# Minibinder variants against a TLDc domain-containing protein

The target was a TLDc domain-containing protein from Eumetazoa, possibly a single domain of it.

Target sequence: MVGVTWRLAFSTTRHGSSLKALYRKLSGTDSPALIVIKDAIFGAFLSHPLRLSEAFYGTGETFLFMLHPRYKCFRWTGENSFFIKGDLDCFAVGGGSGHFGLWVDENLFLGRSSPCYTFNNCCLSETDDFRIMELEVWTFSN

Starting minibinder: SEEEEEEDSSLLSRVLPYIVWVFGVRPGSQSAIDRLIQMVEDNGDDELLELLMEVLEAAGEDEDEEAELMERFIELVEELEAQQ

The two are predicted to dock like this:
């Protein structure tokens, strides 16, 4: 078969609820990553693997998405370059003016979503703060 | 094995990366479209495939129709998932 094949690189159900474990699982890859958060499905496509970083990284191929209540992709606005940030105690996708498009804690249990300048997104979740039922990370290699 | 891990995931989880790739990352890529079609043929039913073809026809032409059809596609995936 021609083209990319996606594989489940990490899930909280199978690998536990640890951001450090997630960083470790992706450390050997150079693949873009799809982060999927359940139970109201939404997430982020990352141009690069999620990792610890001193600053935001990645490219404008990064975007946020939601499936409910309606399918939407929130693409780079060009207002800033705050795509991906990995800290010891959280990670974030999208930023500006003190808000993150998607923020997840070190236990992959608590999340936050707000409009941000990077993607001009709406809140991805029903509420600004949410509990993560399951988090998956998909990657590919050729 | 990687195949066993993928088969244990829900249908929506297995299809979503291919949806994101076609519609979000590589719009208009025939190889990406062919992979998505194959995934739906292998794991869905004729109704799901027909709906995917409608989404693909709307893509790049009518943004509101594309979004509506995609919503229906996702709902059907979830329905098929619930039958498993």
């Amino acid at each position: 078969m021609v083209g990319v094949t996606w594989r489940l690189a990490f899930s909280t159900t199978r690998h536990g609820s640890s951001l450090k474990a997630l960083y470790r699982k992706l450390s050997g890859t150079d693949s873009p990553a799809l982060i999927v958060i359940k139970d109201a499905i939404f997430g982020a496509f990352l141009s690069h693997p999620l990792r610890l970083s001193e600053a935001f990284y990645g490219t404008g191929e990064t975007f946020l998405f939601m499936l409910h209540p309606r399918y939407k992709c929130f693409r780079w606005t060009g207002e800033n370059s705050f795509f991906i940030k990995g800290d010891l105690d959280c990670f974030a996708v999208g930023g500006g003016s003190g808000h993150f498009g998607l923020w997840v804690d070190e236990n992959l249990f608590l999340g936050r979503s707000s409009p941000c300048y990077t993607f001009n997104n709406c809140c991805l979740s029903e509420t600004d703060d949410f509990r993560i039922m399951e988090l998956e990370v998909w990657t590919f290699s050729n | 094995s990687e195949e066993e891990e993928e088969e244990d995931s829900s249908l929506l989880s297995r299809v979503l990366p291919y949806i994101v790739w076609v519609f979000g990352v590589r719009p208009g890529s025939q190889s990406a479209i062919d992979r998505l079609i194959q995934m739906v043929e292998d794991n869905g039913d004729d109704e799901l495939l027909e709906l995917l073809m409608e989404v693909l026809e709307a893509a790049g032409e009518d943004e509101d129709e594309e979004a509506e059809l995609m919503e229906r596609f996702i709902e059907l995936v979830e329905e098929l998932e619930a039958q498993q």

All structures and outcomes here were computed, not measured, and real binding may differ.

## The second helix and its flanking contacts

Swapping the binder's Leu16 to Ile was predicted to boost binding. In the second helix, leucine had rested against the target's Val36, Phe65 and Leu67. Isoleucine kept Val36 and Leu67 but traded Phe65 for Ile41, while the binder's Val20 took up Phe65 and its Glu66 gained a hydrogen bond to target Tyr71. A few contacts lapsed elsewhere, but the differently branched side chain probably fitted this hydrophobic patch better. This variant became the running best.

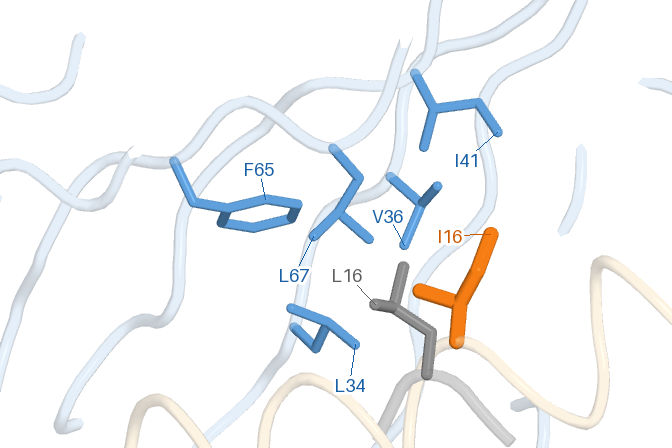
Leu16 to Ile, with the old side chain in gray, the new one in orange, and target Leu34, Val36, Ile41, Phe65 and Leu67 in blue. Throughout, dashed lines are the polar contacts of just the one model drawn; the text counts only contacts that most of the models share.

With Glu2 to Ala, Glu5 to Asn and Gly24 to Leu together, predicted binding was essentially unchanged. Leu24 kept the glycine's backbone hydrogen bond to target Arg75 and added packing against Phe63, Phe65, Tyr71 and Cys73. In the first helix, Ala2 only grazed the target, and Asn5 lost the backbone hydrogen bond to target Arg14. There was evidently room for a side chain at position 24, but the combination brought no net gain and was set aside.

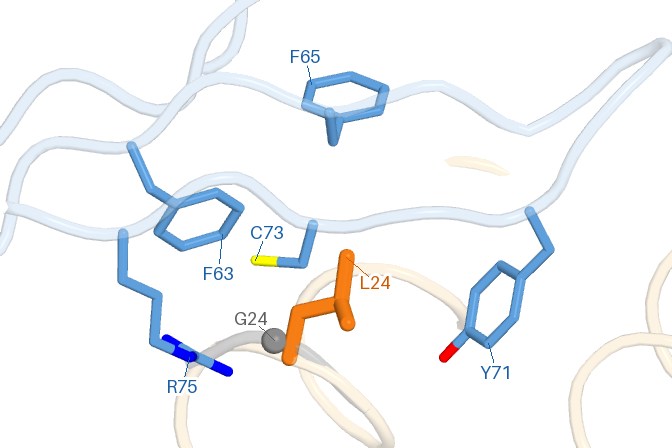
Gly24 to Leu beside target Phe63, Phe65, Tyr71, Cys73 and Arg75.

The variant carrying Met70 to Ile came out behind in the prediction. Both residues, in the binder's fifth helix, lay against target Tyr71, but the surroundings changed. The binder's Glu66 lost its hold on that tyrosine and its Glu71 left target Arg70, despite new contacts from binder Phe23 and Arg26. Flexible methionine may have let this helix settle in a way that stiffer, β-branched isoleucine could not.

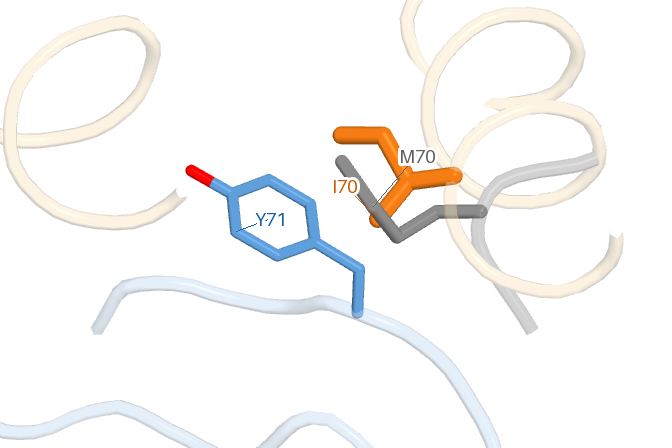
Met70 to Ile next to target Tyr71.

Combining Glu4 to Asp, Arg35 to Phe and Ile74 to Lys was predicted to diminish binding sharply. Arg35, in the third helix, had hydrogen-bonded to the backbone of target Val4 and leaned on Trp6. Phenylalanine has no side-chain donor and simply lay against Gly3 and Val4. Lys74 gave up the isoleucine's packing on target His68, while position 4 had no steady contact either way. The changes at 35 and 74 were both plausible causes.

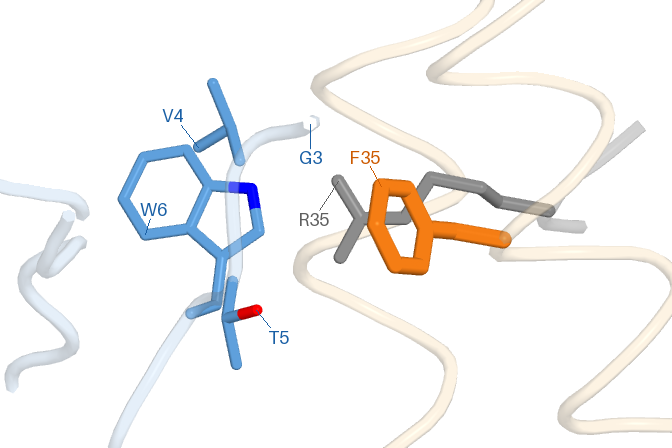
Arg35 to Phe near target Gly3, Val4, Thr5 and Trp6.

A variant with Glu2 to His, Leu12 to Asn and Arg35 to Glu was expected to be a weaker binder. His2 stayed clear of the target, and Asn12 exchanged packing on target Ile41 for a hydrogen bond to Lys38. Glu35 touched only Gly3, again losing the Val4 backbone bond and the Trp6 contact. That repeated loss suggested a role for arginine's reach and donor groups, although neither swap at 35 was tested alone.

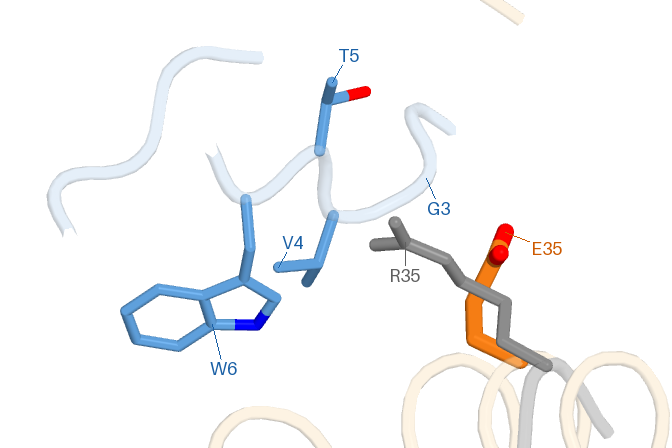
Arg35 to Glu alongside target Gly3, Val4, Thr5 and Trp6.

Predicted binding was much weaker with Glu2 to Lys, Glu3 to Gln and Ile16 to Phe. Positions 2 and 3 made no steady contact before or after. Phe16 touched target Ile41, Phe65 and Leu67 but lost Val36, and the binder's nearby Ser13 lost its hydrogen bond to target Glu136. The first helix also let go of contacts with target Arg7 and Arg14. The ring may have been too bulky for the patch, though the accompanying charge changes could have contributed.

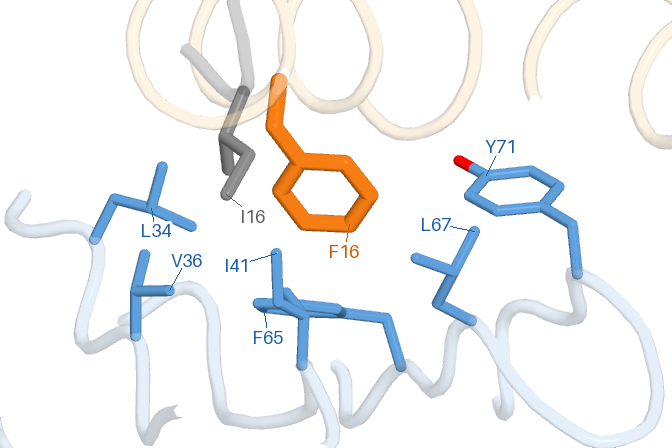
Ile16 to Phe among target Leu34, Val36, Ile41, Phe65, Leu67 and Tyr71.

Glu6 to Val, Leu12 to Thr and Trp21 to Tyr together came out far behind in the prediction. Val6 lost the glutamate's contact with target Arg7, and the shorter Thr12 only brushed Ile41. Trp21 had spanned the target's Val4, Trp6, Phe45 and Phe140, whereas the smaller tyrosine kept just Trp6 and Phe140. Contacts around target Arg70 and Tyr71 also rearranged. Each swap removed some packing, so this variant could not show which mattered.

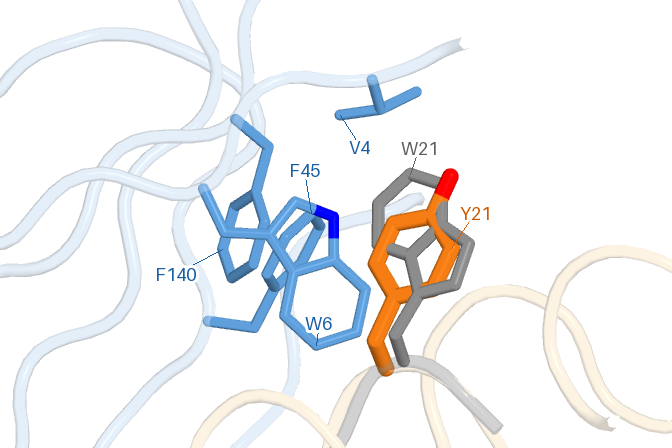
Trp21 to Tyr with target Val4, Trp6, Phe45 and Phe140.

Changing Ile19 to Val left predicted binding about where it was. Both side chains merely skimmed target Leu67, so trimming a carbon at this edge of the second helix probably removed little that was buried. The running best kept Ile19.

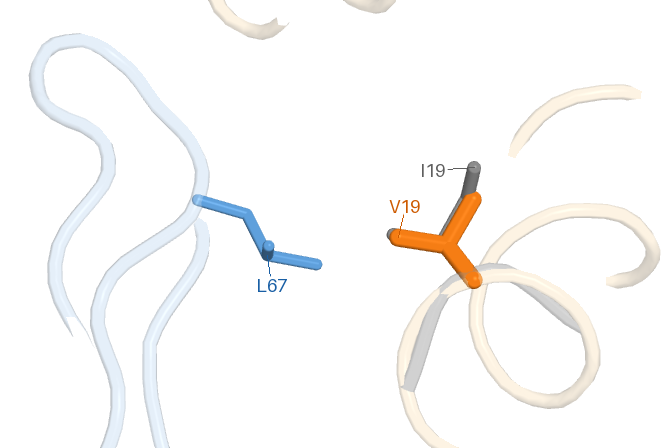
Ile19 to Val near target Leu67.

## The first helix and the interface rim

Glu5 to Asn, this time alone, came out level in the prediction and was not kept. The backbone hydrogen bond to target Arg14 gave way to one with the backbone of Leu8, and Asn5 packed against target Arg7 as the binder's Glu6 left it. This part of the first helix seemed able to trade one polar contact for another at little cost.

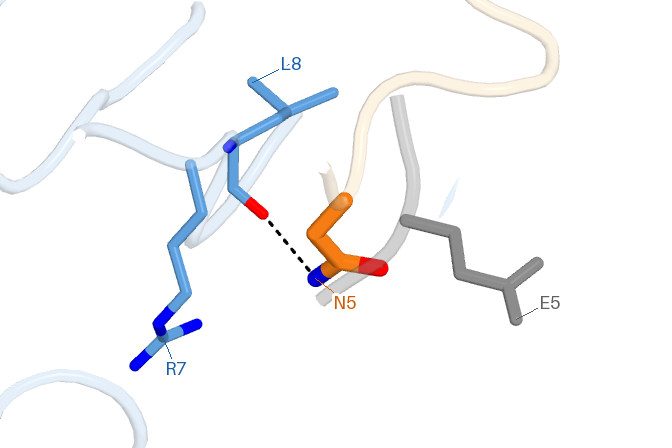
Glu5 to Asn beside target Arg7 and Leu8.

The variant with Glu4 to Leu, Asp8 to Leu and Tyr18 to Phe was expected to be a much weaker binder. Local contacts did not explain it: position 4 stayed off the target, position 8 still grazed target Arg14, and Phe18 lay on Trp6 as the tyrosine had. Farther away, the binder's Glu66 and Ala67 lost target Tyr71, while its Asp64 engaged Arg70. Removing polar groups from the rim may have shifted the whole binder.

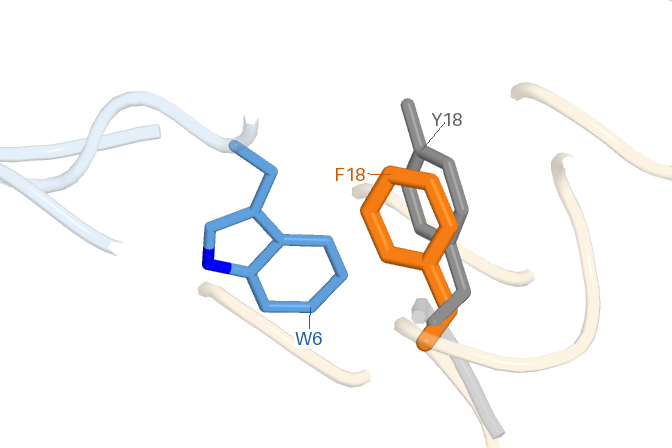
Tyr18 to Phe against target Trp6.

Glu5 to Tyr, Asp8 to Pro and Glu78 to Arg were together predicted to make little difference to binding. In the fifth helix, Glu78 had hardly reached target Ile41 and His68, whereas arginine formed a salt bridge with Asp39 and both packed on and hydrogen-bonded to His68. Tyr5 lost the bond to target Arg14, and Pro8 remained peripheral. Gains at one end may have offset losses at the other, and the running best stood.

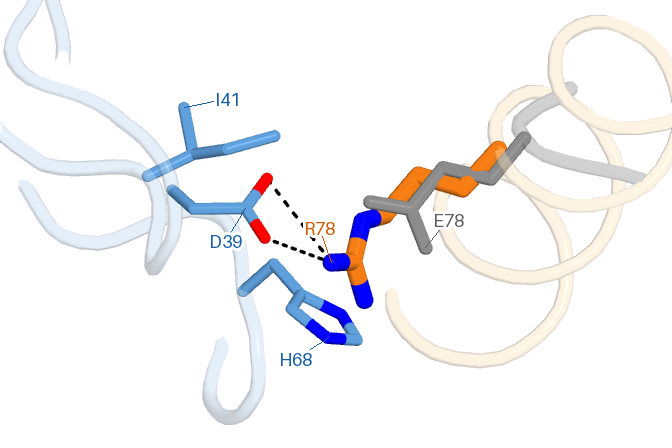
Glu78 to Arg near target Asp39, Ile41 and His68.

## The aromatic face and the fifth helix

With Leu12 to Thr, Trp21 to Tyr and Glu78 to Met, predicted binding was stronger. Thr12 again only brushed target Ile41, and Tyr21 held Val4, Trp6 and Phe140 but not Phe45. Met78 packed against target His68, where an uncharged, flexible chain may have sat better than glutamate. The binder's Glu66 lost its hydrogen bond to target Tyr71, so that bond appeared dispensable.

The swaps at 12 and 21 had earlier fared badly alongside Glu6 to Val. The contrast pointed to a benefit from keeping Glu6, from adding Met78, or both, without showing that Thr12 or Tyr21 helped individually. All three swaps entered the running best.

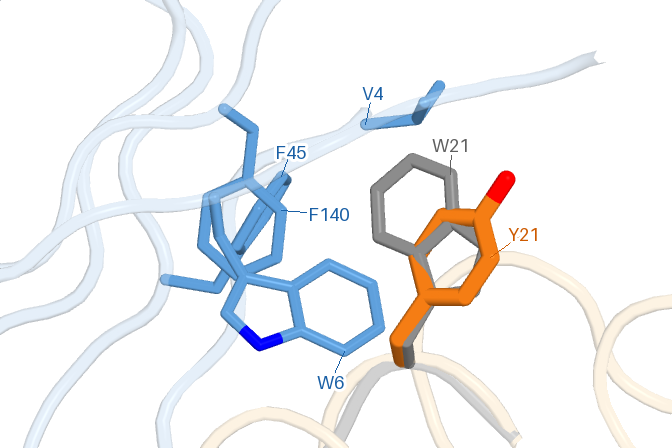
Trp21 to Tyr facing target Val4, Trp6, Phe45 and Phe140.

Introducing Ser9 to Phe, Pro17 to Tyr and Ile19 to Tyr was predicted to diminish binding greatly. Each ring added contacts. Phe9, in a loop where serine had scarcely touched the target, met Trp6, Arg7 and Trp138. Tyr17 added target Leu34 to the proline's Trp6 and Trp138, and Tyr19 hydrogen-bonded to Tyr71. However, the binder's Val20 lost Phe65, its Val25 lost Phe63 and its Glu6 lost Trp138. The extra bulk probably propped the second helix away from its hydrophobic seat.

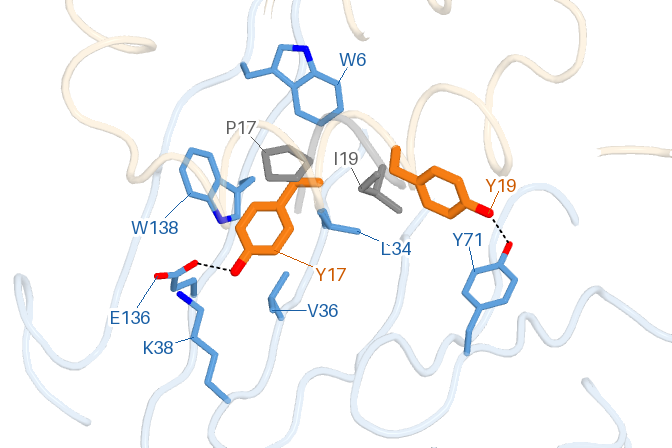
Pro17 to Tyr and Ile19 to Tyr, with target residues including Trp6, Leu34, Tyr71 and Trp138.

The combination of Pro17 to Gly, Tyr18 to Ala and Tyr21 to Leu came out far behind in the prediction. Gly17 lost the proline's packing on the target's Trp6 and Trp138. Ala18 still touched Trp6 with much less surface to offer, and Leu21 kept Trp6 and Phe140 but lost Val4. Shrinking all three likely left this aromatic face poorly covered, and glycine may also have loosened the helix.

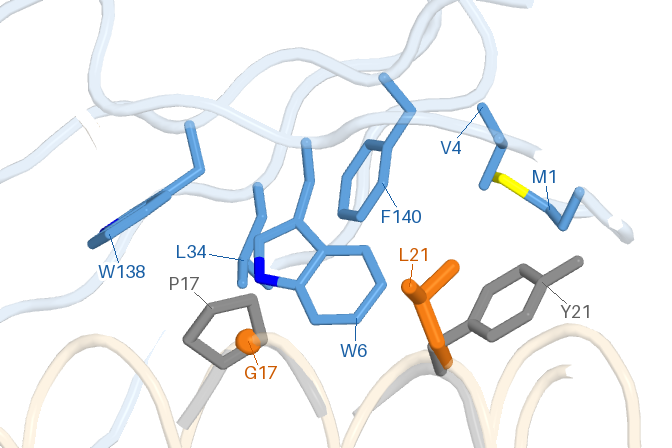
Tyr21 to Leu and Pro17 to Gly, with target residues including Val4, Trp6, Leu34, Trp138 and Phe140.

## Surface positions and second-helix contacts

Predicted binding stayed about the same with Ser29 to Asp, Glu75 to Lys and Glu81 to Asp. Positions 29 and 81 had no steady target contact in either form. Lys75 dropped the glutamate's packing on target His68, and the binder's Phe23 lost its backbone bond to target Arg75. Neither contact seemed critical, and the swaps were not carried forward.

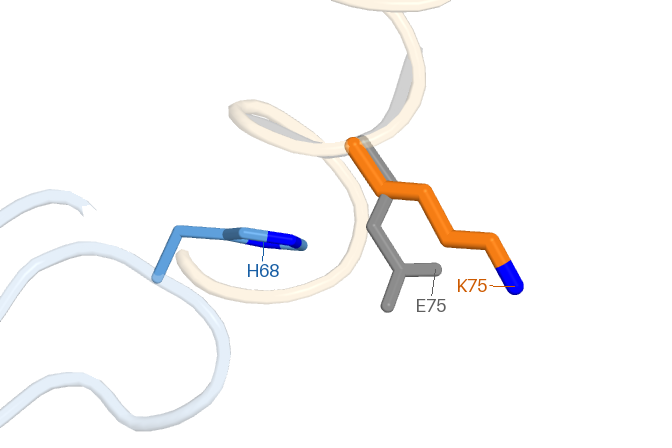
Glu75 to Lys near target His68.

Swapping the binder's Glu61 to Lys came out even in the prediction. This loop position made no lasting contact with either charge, which probably explained its tolerance. The binder's distant Glu6 slipped off target Trp138 without evident cost, and the running best was unchanged.

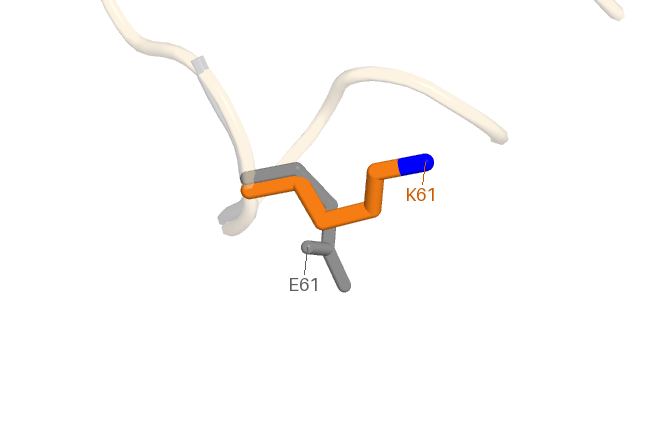
Glu61 to Lys, with no target residue close enough to be drawn.

A variant with Arg14 to Gln, Ile16 to Lys and Val25 to Trp was expected to be a weaker binder. Gln14 gained a hydrogen bond to target Trp6 where arginine had only grazed Trp138. Trp25 kept target Phe45, lost Phe63, and reached Pro32, Phe140 and Glu61. Lys16 retained the isoleucine's hydrophobic partners and formed a salt bridge with target Glu136, but sat close to the like-charged Lys38. The binder's Ser13 lost its hydrogen bonds to both. Lysine may have disrupted that polar pairing, although its effect was not isolated.

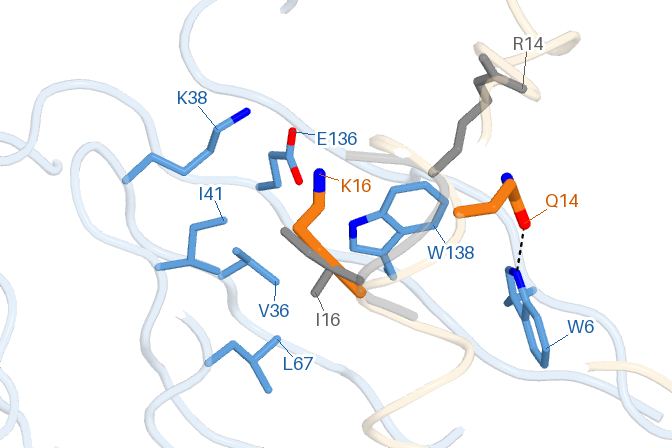
Ile16 to Lys and Arg14 to Gln, with target residues including Trp6, Val36, Lys38, Leu67 and Glu136.

## The overall best design

The best design combined Leu16 to Ile with Leu12 to Thr, Trp21 to Tyr and Glu78 to Met. It was expected to be a much stronger binder than the start, with a confidently modelled interface.

Final minibinder: SEEEEEEDSSLTSRVIPYIVYVFGVRPGSQSAIDRLIQMVEDNGDDELLELLMEVLEAAGEDEDEEAELMERFIELVMELEAQQ

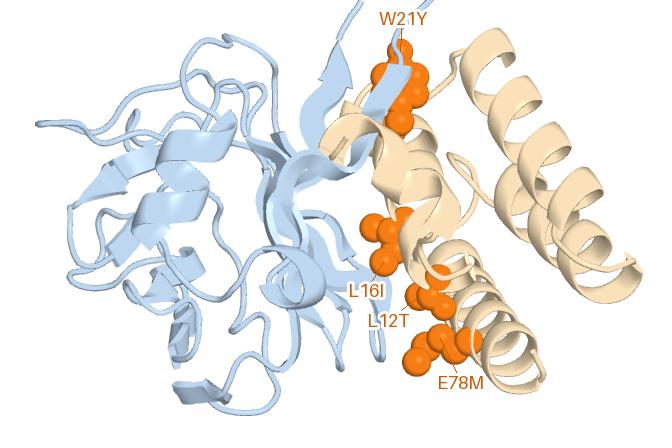
The whole final complex, with the target pale blue, the binder pale orange and side chains that differ from the start as orange spheres.

## What the predictions favored

The binder's second helix carried most of the interface. The predictions favored isoleucine at 16, against target Val36, Ile41 and Leu67, with compact valines retained at 20 and 25 on the patch around Phe45 and Phe63. Pro17, Tyr18 and an aromatic residue at 21 covered target Trp6 and its neighbors. Ser13 bridged target Lys38 and Glu136, and Arg35 bonded to the Val4 backbone. In the fifth helix, methionine was preferred to isoleucine at 70, against target Tyr71, while Ile74 and Met78 lay on His68. Binder positions 5 and 61 tolerated polar swaps, and 19 accepted valine.

The clearest single swap to avoid was Met70 to Ile. Evidence from combined swaps also argued against a ring or charge at 16, replacing Arg35, stripping polar side chains from positions 4, 6 and 8, and either crowding or hollowing out the face around 17. Added contacts alone did not ensure stronger predicted binding, and a close fit of the second helix appeared to matter more.